# Side-chain substitutions in a minibinder against UPF0102 protein DCM51_00045

A binder at this site had to cover exposed leucines and a tryptophan while accommodating the charged and polar groups beside them. The target was UPF0102 protein DCM51_00045 from an Actinomycetes bacterium, and the starting design was a helical minibinder of 88 residues. All structures and binding outcomes were computed, and none was measured.

Target sequence: MVPTPSHLLLGRWGEDLAASQLAALGWTILARQWRCPQGEADLIARDVDTGDLVVCEVKTRSSTRFGSPLEAITPQRMRRLQCVAYEWMRRFGHHGPVRIDAMAIIAPHDGSAVTIEHRRGLQ

Starting binder sequence: MAFLRGLAKGQRVGGLHTPESQKIASELIRAAQRVADDDEAAERVFEEYLRRLRRAFANASPDELEEAQRSFRGFFRLVLAILREEAQ

Co-folded model of the target and the binder:
């Protein structure tokens, strides 16, 4: 059996932290690591203030050496996330606007402060 | 070790960021160092710290406590993986 590499576990830790941040805003966490034929969403939640169904992409890094993690979200990835959101809504009977958010979590190797950037409405 | 200390300072659930939860995270890192290569021992250590975590979240809702436990389990797995990789 191959042990799970720490870089994958860092990503899962970041997803847990992101869910905590959204829950602290009063949002409802509807799904984590949800998979369907169209793809996978890190988090699916409902924004308590707008009622939007939000698919939140979580990017966790230990370095900002290659720019902001949020700059890596391509138009193709955006389209796939939208498809995942509509499939989730279809299966579970939810309605309303869809929004794609992203959350960047930087946990530097030197032990300096963890930073969290939540960008709402990537479209 | 600086990386692990940074992660412990960032560990929180639902905006719950208390001195006790940070203390638990820091102590869990030190305990993980003693048991990093023994999965059974690591699980027993974590279960002991779960009892302390429940006390730290005594005023939290059941859902918040469940999130804290999930988050600390993931944190512990991450710490063990880092320690095992650094030993190579």
């Amino acid at each position: 059996m191959v042990p799970t590499p720490s870089h994958l576990l860092l990503g899962r830790w970041g997803e847990d932290l992101a869910a905590s941040q959204l829950a602290a805003l009063g949002w409802t966490i509807l799904a984590r690591q949800w998979r369907c034929p169209q793809g996978e969403a890190d988090l699916i939640a409902r924004d308590v203030d707008t009622g939007d169904l939000v698919v939140c992409e979580v990017k966790t890094r230990s370095s900002t050496r290659f720019g902001s993690p949020l700059e890596a979200i391509t138009p193709q990835r955006m389209r796939r996330l939208q498809c995942v959101a509509y499939e989730w809504m279809r299966r579970f009977g939810h309605h309303g606007p869809v929004r794609i958010d992203a959350m960047a979590i930087i946990a530097p190797h030197d032990g300096s402060a963890v930073t969290i950037e939540h960008r709402r409405g990537l479209q | 070790m600086a990386f692990l200390r940074g992660l412990a300072k960032g560990q929180r659930v639902g905006g719950l960021h208390t001195p006790e939860s940070q203390k638990i995270a820091s102590e869990l890192i030190r305990a993980a160092q003693r048991v990093a290569d023994d999965d059974e021992a690591a699980e027993r250590v974590f279960e002991e710290y779960l009892r302390r975590l429940r006390r730290a979240f005594a005023n939290a809702s059941p859902d918040e406590l469940e999130e804290a436990q999930r988050s600390f389990r993931g944190f512990f797995r991450l710490v063990l993986a880092i320690l095992r990789e650094e030993a190579q």

The binder's first and fourth helices faced a helical stretch of the target that included S6, L9, L10, R12, W13 and D16. Each round made substitutions in the parent, meaning the best design up to that point, and was judged against it.

## The surface around target L10 and W13

Round 1 changed F to G at position 75, where the fourth helix had packed on target W13. Against the target, the variant was predicted to perform far worse than the parent. Glycine only grazed W13 and the pose shifted, with binder F3 leaving target L10, A107 and P108 for W13. Loss of the ring probably removed support from the interface, and glycine may also have loosened the helix.

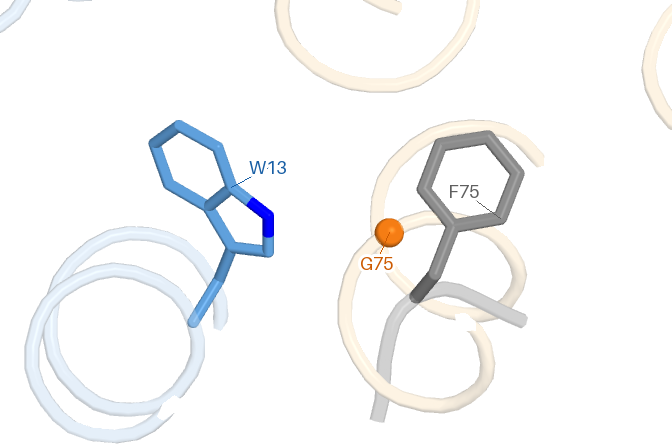
F to G at position 75 beside target W13, with the old side chain in gray, the new residue in orange and the target's residues in blue. Each close-up shows one of several predicted models, with close polar atoms joined by dashes; some don't hold up in repeat predictions, and the text doesn't count them.

Round 2 combined F to E at position 3 with I to V at position 82. In the first helix, F3 had rested on target L10, A107, P108 and H109, while I82 had only brushed target S6. The predicted interaction suffered greatly, and no reliable pose emerged. A carboxylate may have suited this largely nonpolar patch poorly, but neither substitution was isolated.

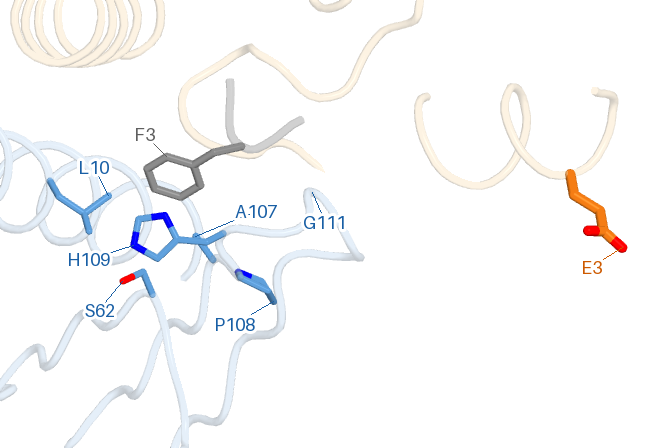
F to E at position 3, laid onto the parent's pose, near target L10, A107, P108 and H109.

Round 3 changed L to A at position 78, whose leucine had reached from the fourth helix to target S6, L9, L10 and W13. Under this substitution, predicted binding was far worse, with no dependable placement of the binder. Alanine favors helices, so the likelier cause was the loss of nonpolar bulk against the target.

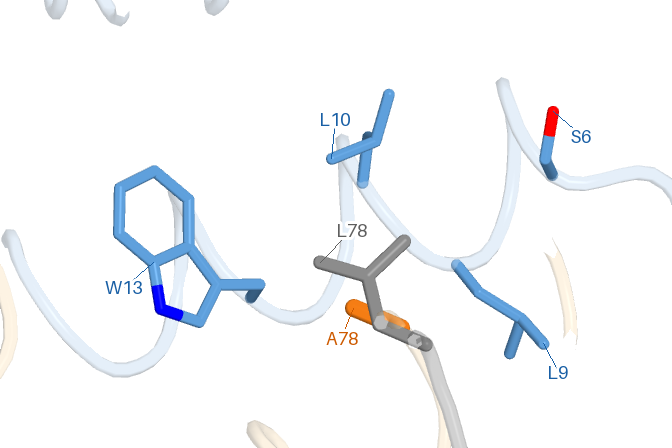
L to A at position 78, with target S6, L9, L10 and W13.

Round 4 paired R to M at position 70 with L to R at position 78. R70 had lain against the similarly charged target R32, and L78 against the leucines and W13. The variant was predicted to perform far worse than the parent, and its pose was uncertain. Burying a charge at position 78 was a plausible cause, although the methionine's contribution was unknown.

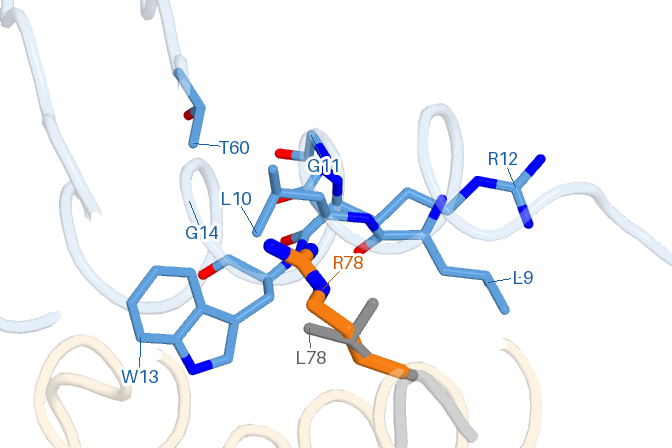
L to R at position 78, laid onto the parent's pose, near target L9, L10, R12 and W13.

## The target loop at P108 and H109

Round 5 introduced F to R at position 3 and A to S at position 58. F3 had covered target L10 and A107 to H109, whereas A58, in a binder loop, had made no lasting target contact. The modelled interaction suffered severely, and the binder could not be placed with confidence. This round alone could not apportion the loss.

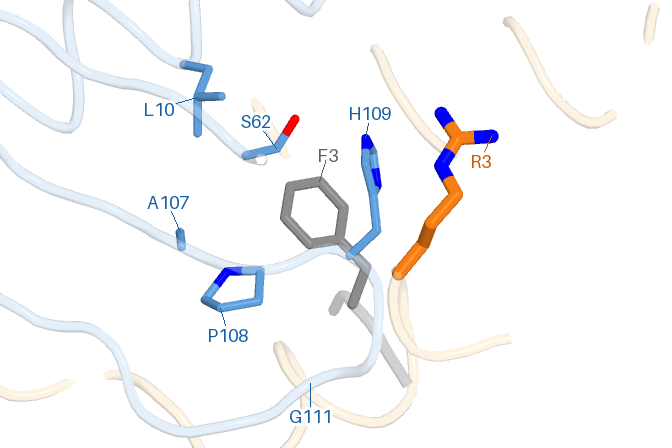
F to R at position 3, laid onto the parent's pose, with target L10, A107, P108 and H109.

Round 6 made F to R at position 3 by itself, replacing the same ring. Predicted binding was essentially unaffected, and the parent was retained. Arginine packed on target H109 and hydrogen-bonded to it, perhaps compensating for the lost ring contacts. Binder V13 also gained target I116, while binder R12 left target L17. The previous loss therefore seemed to involve serine 58 or the combination, which the contacts did not explain.

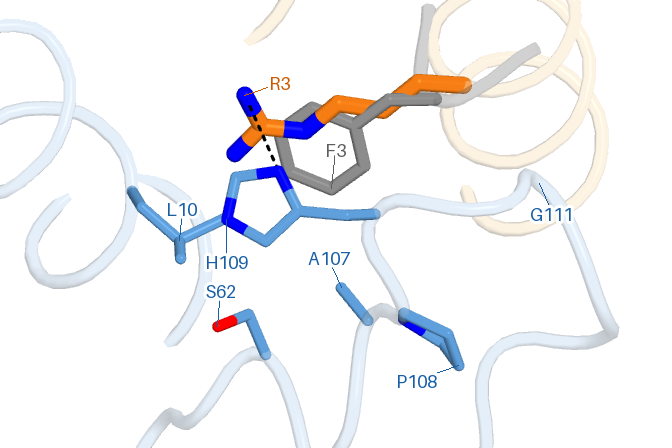
F to R at position 3, with target L10, S62, A107, P108 and H109.

## Along the target helix from S6 to D16

Round 7 combined E to Y at position 67 with E to V at position 85, at opposite ends of the fourth helix's contact face. E67 had formed a salt bridge with target R32, and E85 had hydrogen-bonded to target S6, including its backbone. The variant was predicted to perform far worse than the parent and had no reliable pose. Valine could not reproduce those hydrogen bonds, though either substitution might have contributed.

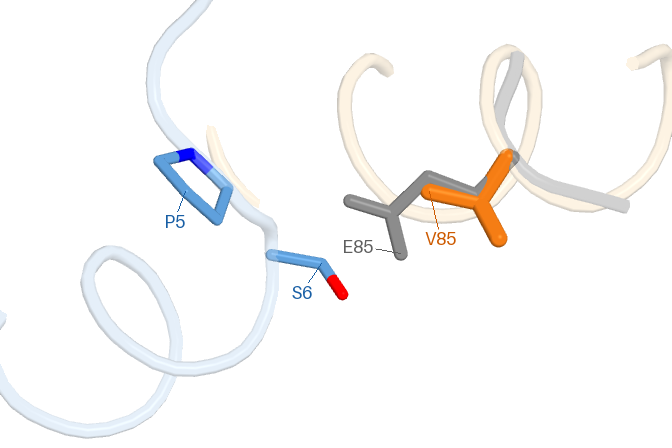
E to V at position 85, laid onto the parent's pose, beside target P5 and S6.

Round 8 changed L to E at position 78, replacing the leucine that sat among target S6, L9, L10 and W13. The predicted interaction suffered heavily, leaving the pose unresolved. Glutamate would have had to shed water against a mostly nonpolar surface. Together with the alanine result, this suggested a need for both bulk and hydrophobicity.

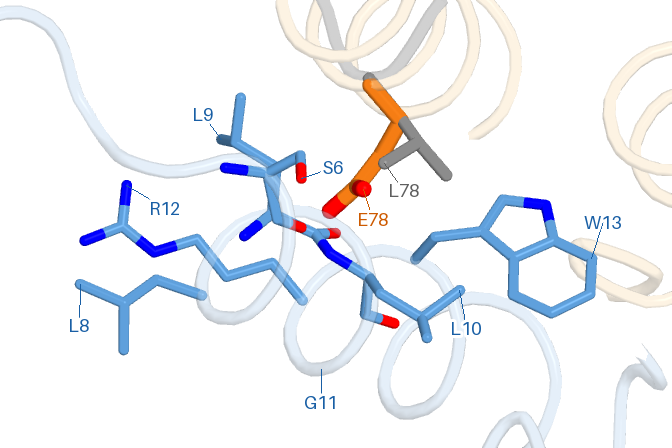
L to E at position 78, laid onto the parent's pose, near target S6, L9, L10 and W13.

Round 9 made E to L at position 67 and E to M at position 85, replacing the partners of target R32 and S6, respectively. Under these substitutions, predicted binding was far worse, again without a credible pose. As in round 7, both carboxylates were lost together, so their individual importance remained open.

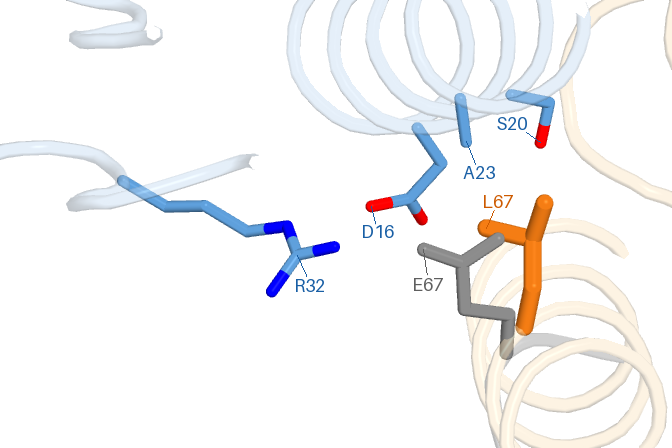
E to L at position 67, laid onto the parent's pose, with target D16, S20 and R32.

Round 10 combined R to Q at position 12 with R to V at position 77. Binder R12 had packed on target L17, and binder R77 had packed on target L9 near the positive charge of target R12. The variant was predicted to perform far worse than the parent, with no settled pose. Shorter side chains may have lost packing that outweighed any relief from repulsion.

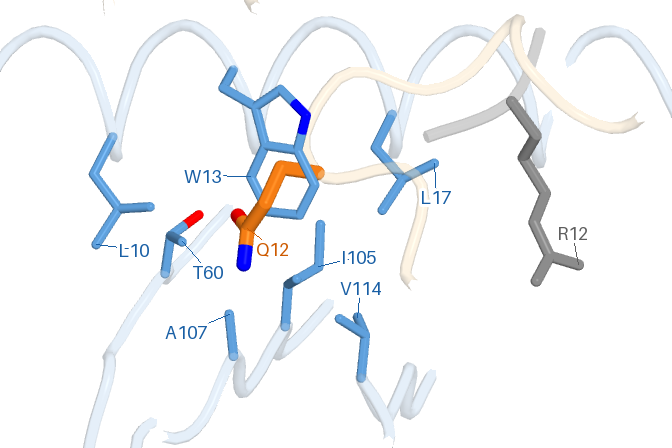
R to Q at binder position 12, laid onto the parent's pose, near target L10, W13 and L17.

Round 11 changed F to V at position 75, replacing the ring against target W13. The modelled interaction suffered greatly, and no trustworthy pose was found. Nonpolar character alone was apparently insufficient. Like glycine, valine was smaller than phenylalanine and less favorable in a helix, and either property could have mattered.

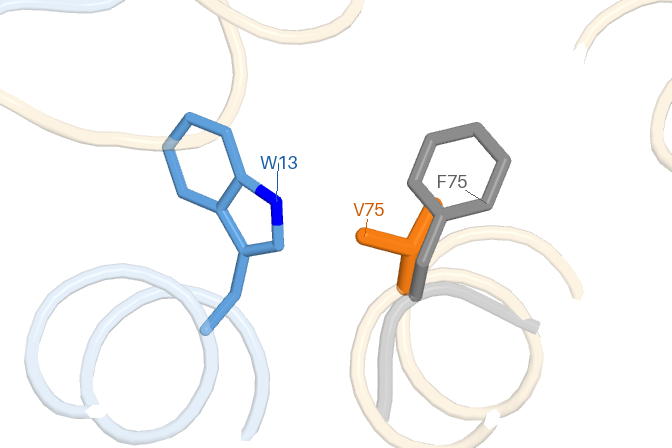
F to V at position 75, laid onto the parent's pose, beside target W13.

Round 12 paired G to H at position 6 with S to K at position 71. Binder G6 had lightly touched target G111 and V114, and S71 had packed on target D16. Predicted binding was far worse, and the binder's placement was uncertain. Both substitutions enlarged small residues close to the target, so crowding at either site was possible despite the favorable charge of lysine for D16.

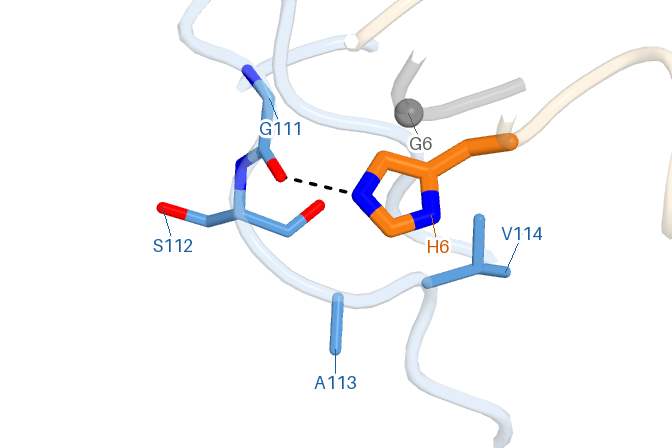
G to H at binder position 6, with target G111, S112, A113 and V114.

Round 13 introduced F to Y at position 3 and L to Q at position 78, where both original residues had touched target L10 and its surroundings. The variant was predicted to perform far worse than the parent and lacked a reliable pose. A polar amide at position 78 fitted the pattern of earlier losses there, but an effect of the tyrosine could not be excluded.

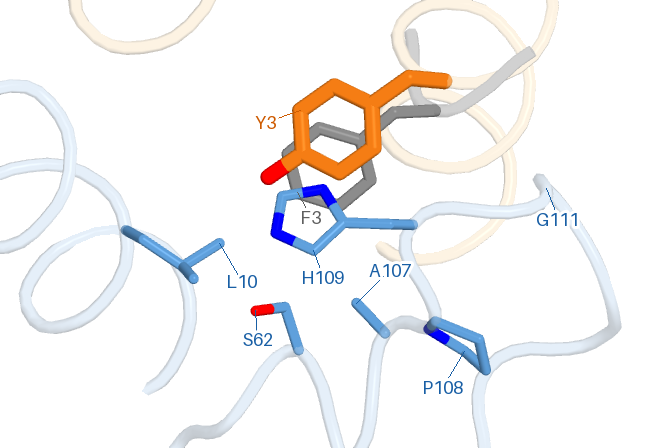
F to Y at position 3, laid onto the parent's pose, near target L10, A107, P108 and H109.

## Target R12, D16 and the neighboring rim

Round 14 changed G to R at position 74, a fourth-helix site with no consistent target contact. The predicted interaction benefited, and this variant became the parent. Arginine packed on target R12 and D16 and formed a salt bridge with D16, despite the nearby positive charge of R12. It probably filled vacant space, and replacing glycine may also have steadied the helix.

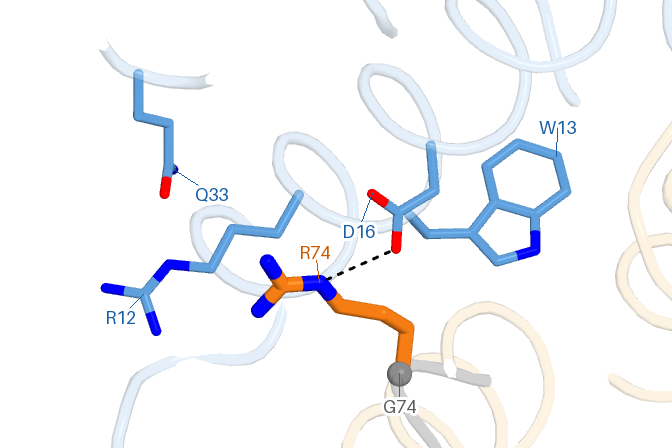
G to R at position 74, with target R12, W13, D16 and Q33.

Round 15 changed Q to I at position 11, where the first helix had made only marginal contact with target W13 and L17. Predicted binding was worse, so the substitution was dropped. Isoleucine made no persistent target contact, although binder R12 gained a backbone hydrogen bond to target S20. The contacts offered no clear explanation for the decline.

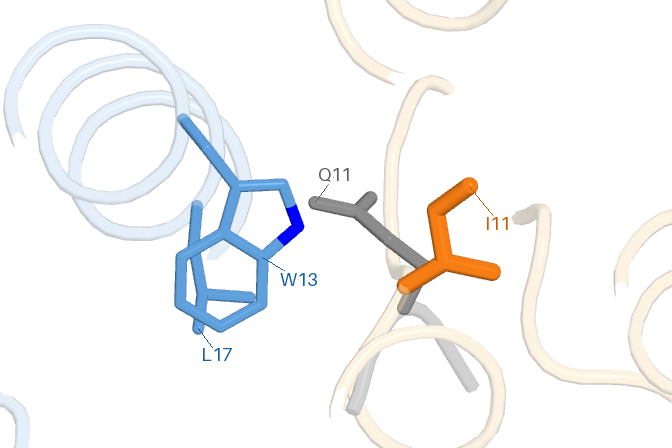
Q to I at position 11, near target W13 and L17.

Round 16 combined E to R at position 67 with R to L at position 70. In this parent, E67 had hydrogen-bonded to target S20 and paired with R32, while R70 had packed on target D16 and R32. The variant was predicted to perform on par with the parent, which was kept. Neither new residue engaged the target steadily, but binder V13 gained packing on target L17 and I116. The salt bridge thus appeared dispensable here, perhaps because the repulsion between R70 and R32 disappeared with it.

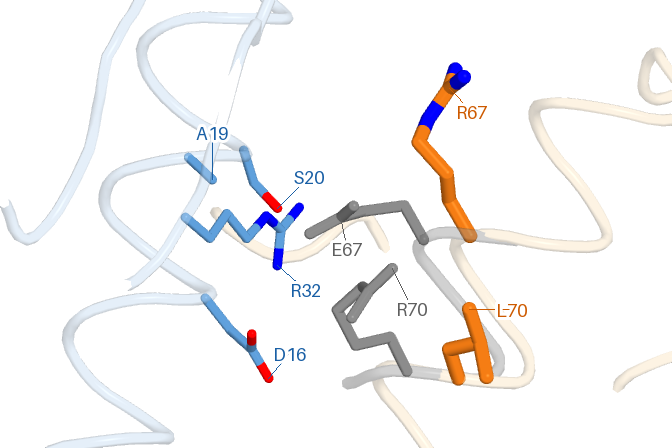
E to R at position 67 and R to L at position 70, with target D16, S20 and R32.

Round 17 made R to H at position 70 and R to L at position 74. R70 had lain on target D16 and R32, and R74 had packed on target R12 and formed a salt bridge with D16. The modelled interaction benefited, and both substitutions were carried forward. Binder H70 and S71 now hydrogen-bonded to D16, and L74 kept the packing on R12 and D16, while E67 lost its salt bridge to R32. The pair plausibly satisfied D16 while removing positive charge near the target's arginines, but neither could be credited alone.

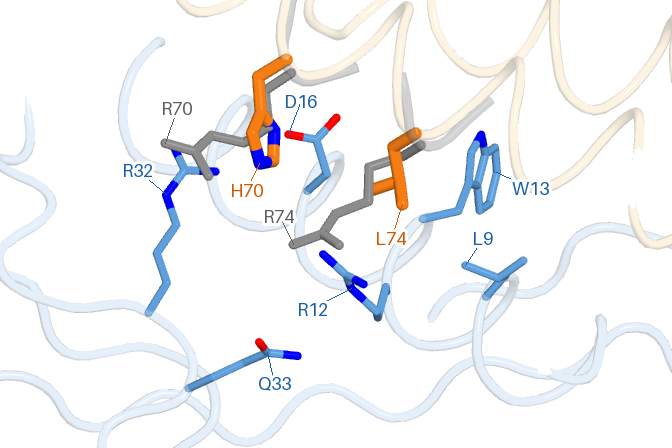
R to H at position 70 and R to L at position 74, with target R12, W13, D16 and R32.

Round 18 paired V to T at position 13 with L to R at position 74. V13 had packed on target Q21 and made a backbone hydrogen bond to it, and L74 had rested on target R12 and D16. Predicted binding was worse, and the parent stood. Threonine kept the backbone bond and exchanged packing for another hydrogen bond to Q21. The salt bridges from R74 to D16 and from E67 to R32 returned, but S71 lost its hydrogen bond to D16. Renewed repulsion from target R12 or reduced packing on Q21 could have outweighed the added polar contacts.

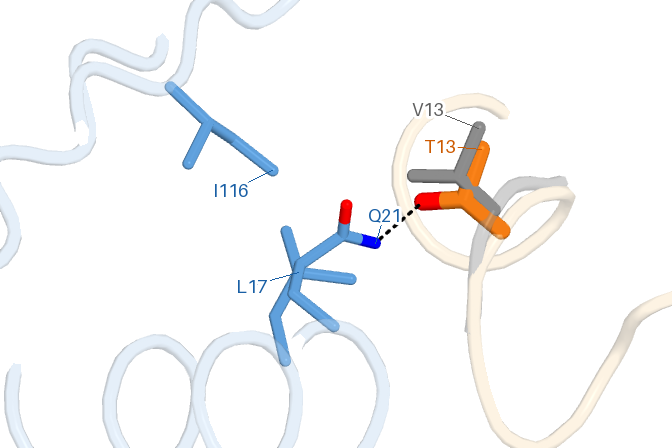
V to T at position 13, with target L17, Q21 and I116.

## The resulting interface

The best design came from round 17 and differed from the start by R to H at position 70 and G to L at position 74. It was predicted to bind far better than the starting design, with a confidently modelled interface.

Final binder sequence: MAFLRGLAKGQRVGGLHTPESQKIASELIRAAQRVADDDEAAERVFEEYLRRLRRAFANASPDELEEAQHSFRLFFRLVLAILREEAQ

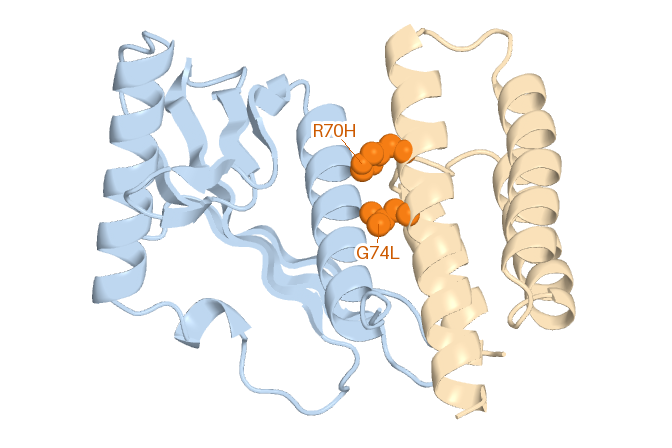
The whole final complex, with the target in pale blue, the binder in pale orange and the side chains that differ from the start as orange spheres.

The predictions favored a nonpolar center, with leucine at binder position 78 against target L9, L10 and W13, supported by L7 on W13. They also favored phenylalanine at position 75, although it was not among the final design's steady contacts. Small, polar or charged replacements at 78 and small ones at 75 were the clearest choices to avoid. Position 3, beside the target loop, accepted phenylalanine or arginine.

Around target R12 and D16, the predictions favored a substantial side chain at position 74 over glycine. The best combination placed leucine there, with H70 and S71 hydrogen-bonding to D16, and additional salt bridges did not reliably improve predicted binding. At the margins, glutamine was preferred to isoleucine at position 11. The best design also kept V13 on target Q21, R77 on target L9 and E85 hydrogen-bonded to target S6, although none of these was tested by a single substitution.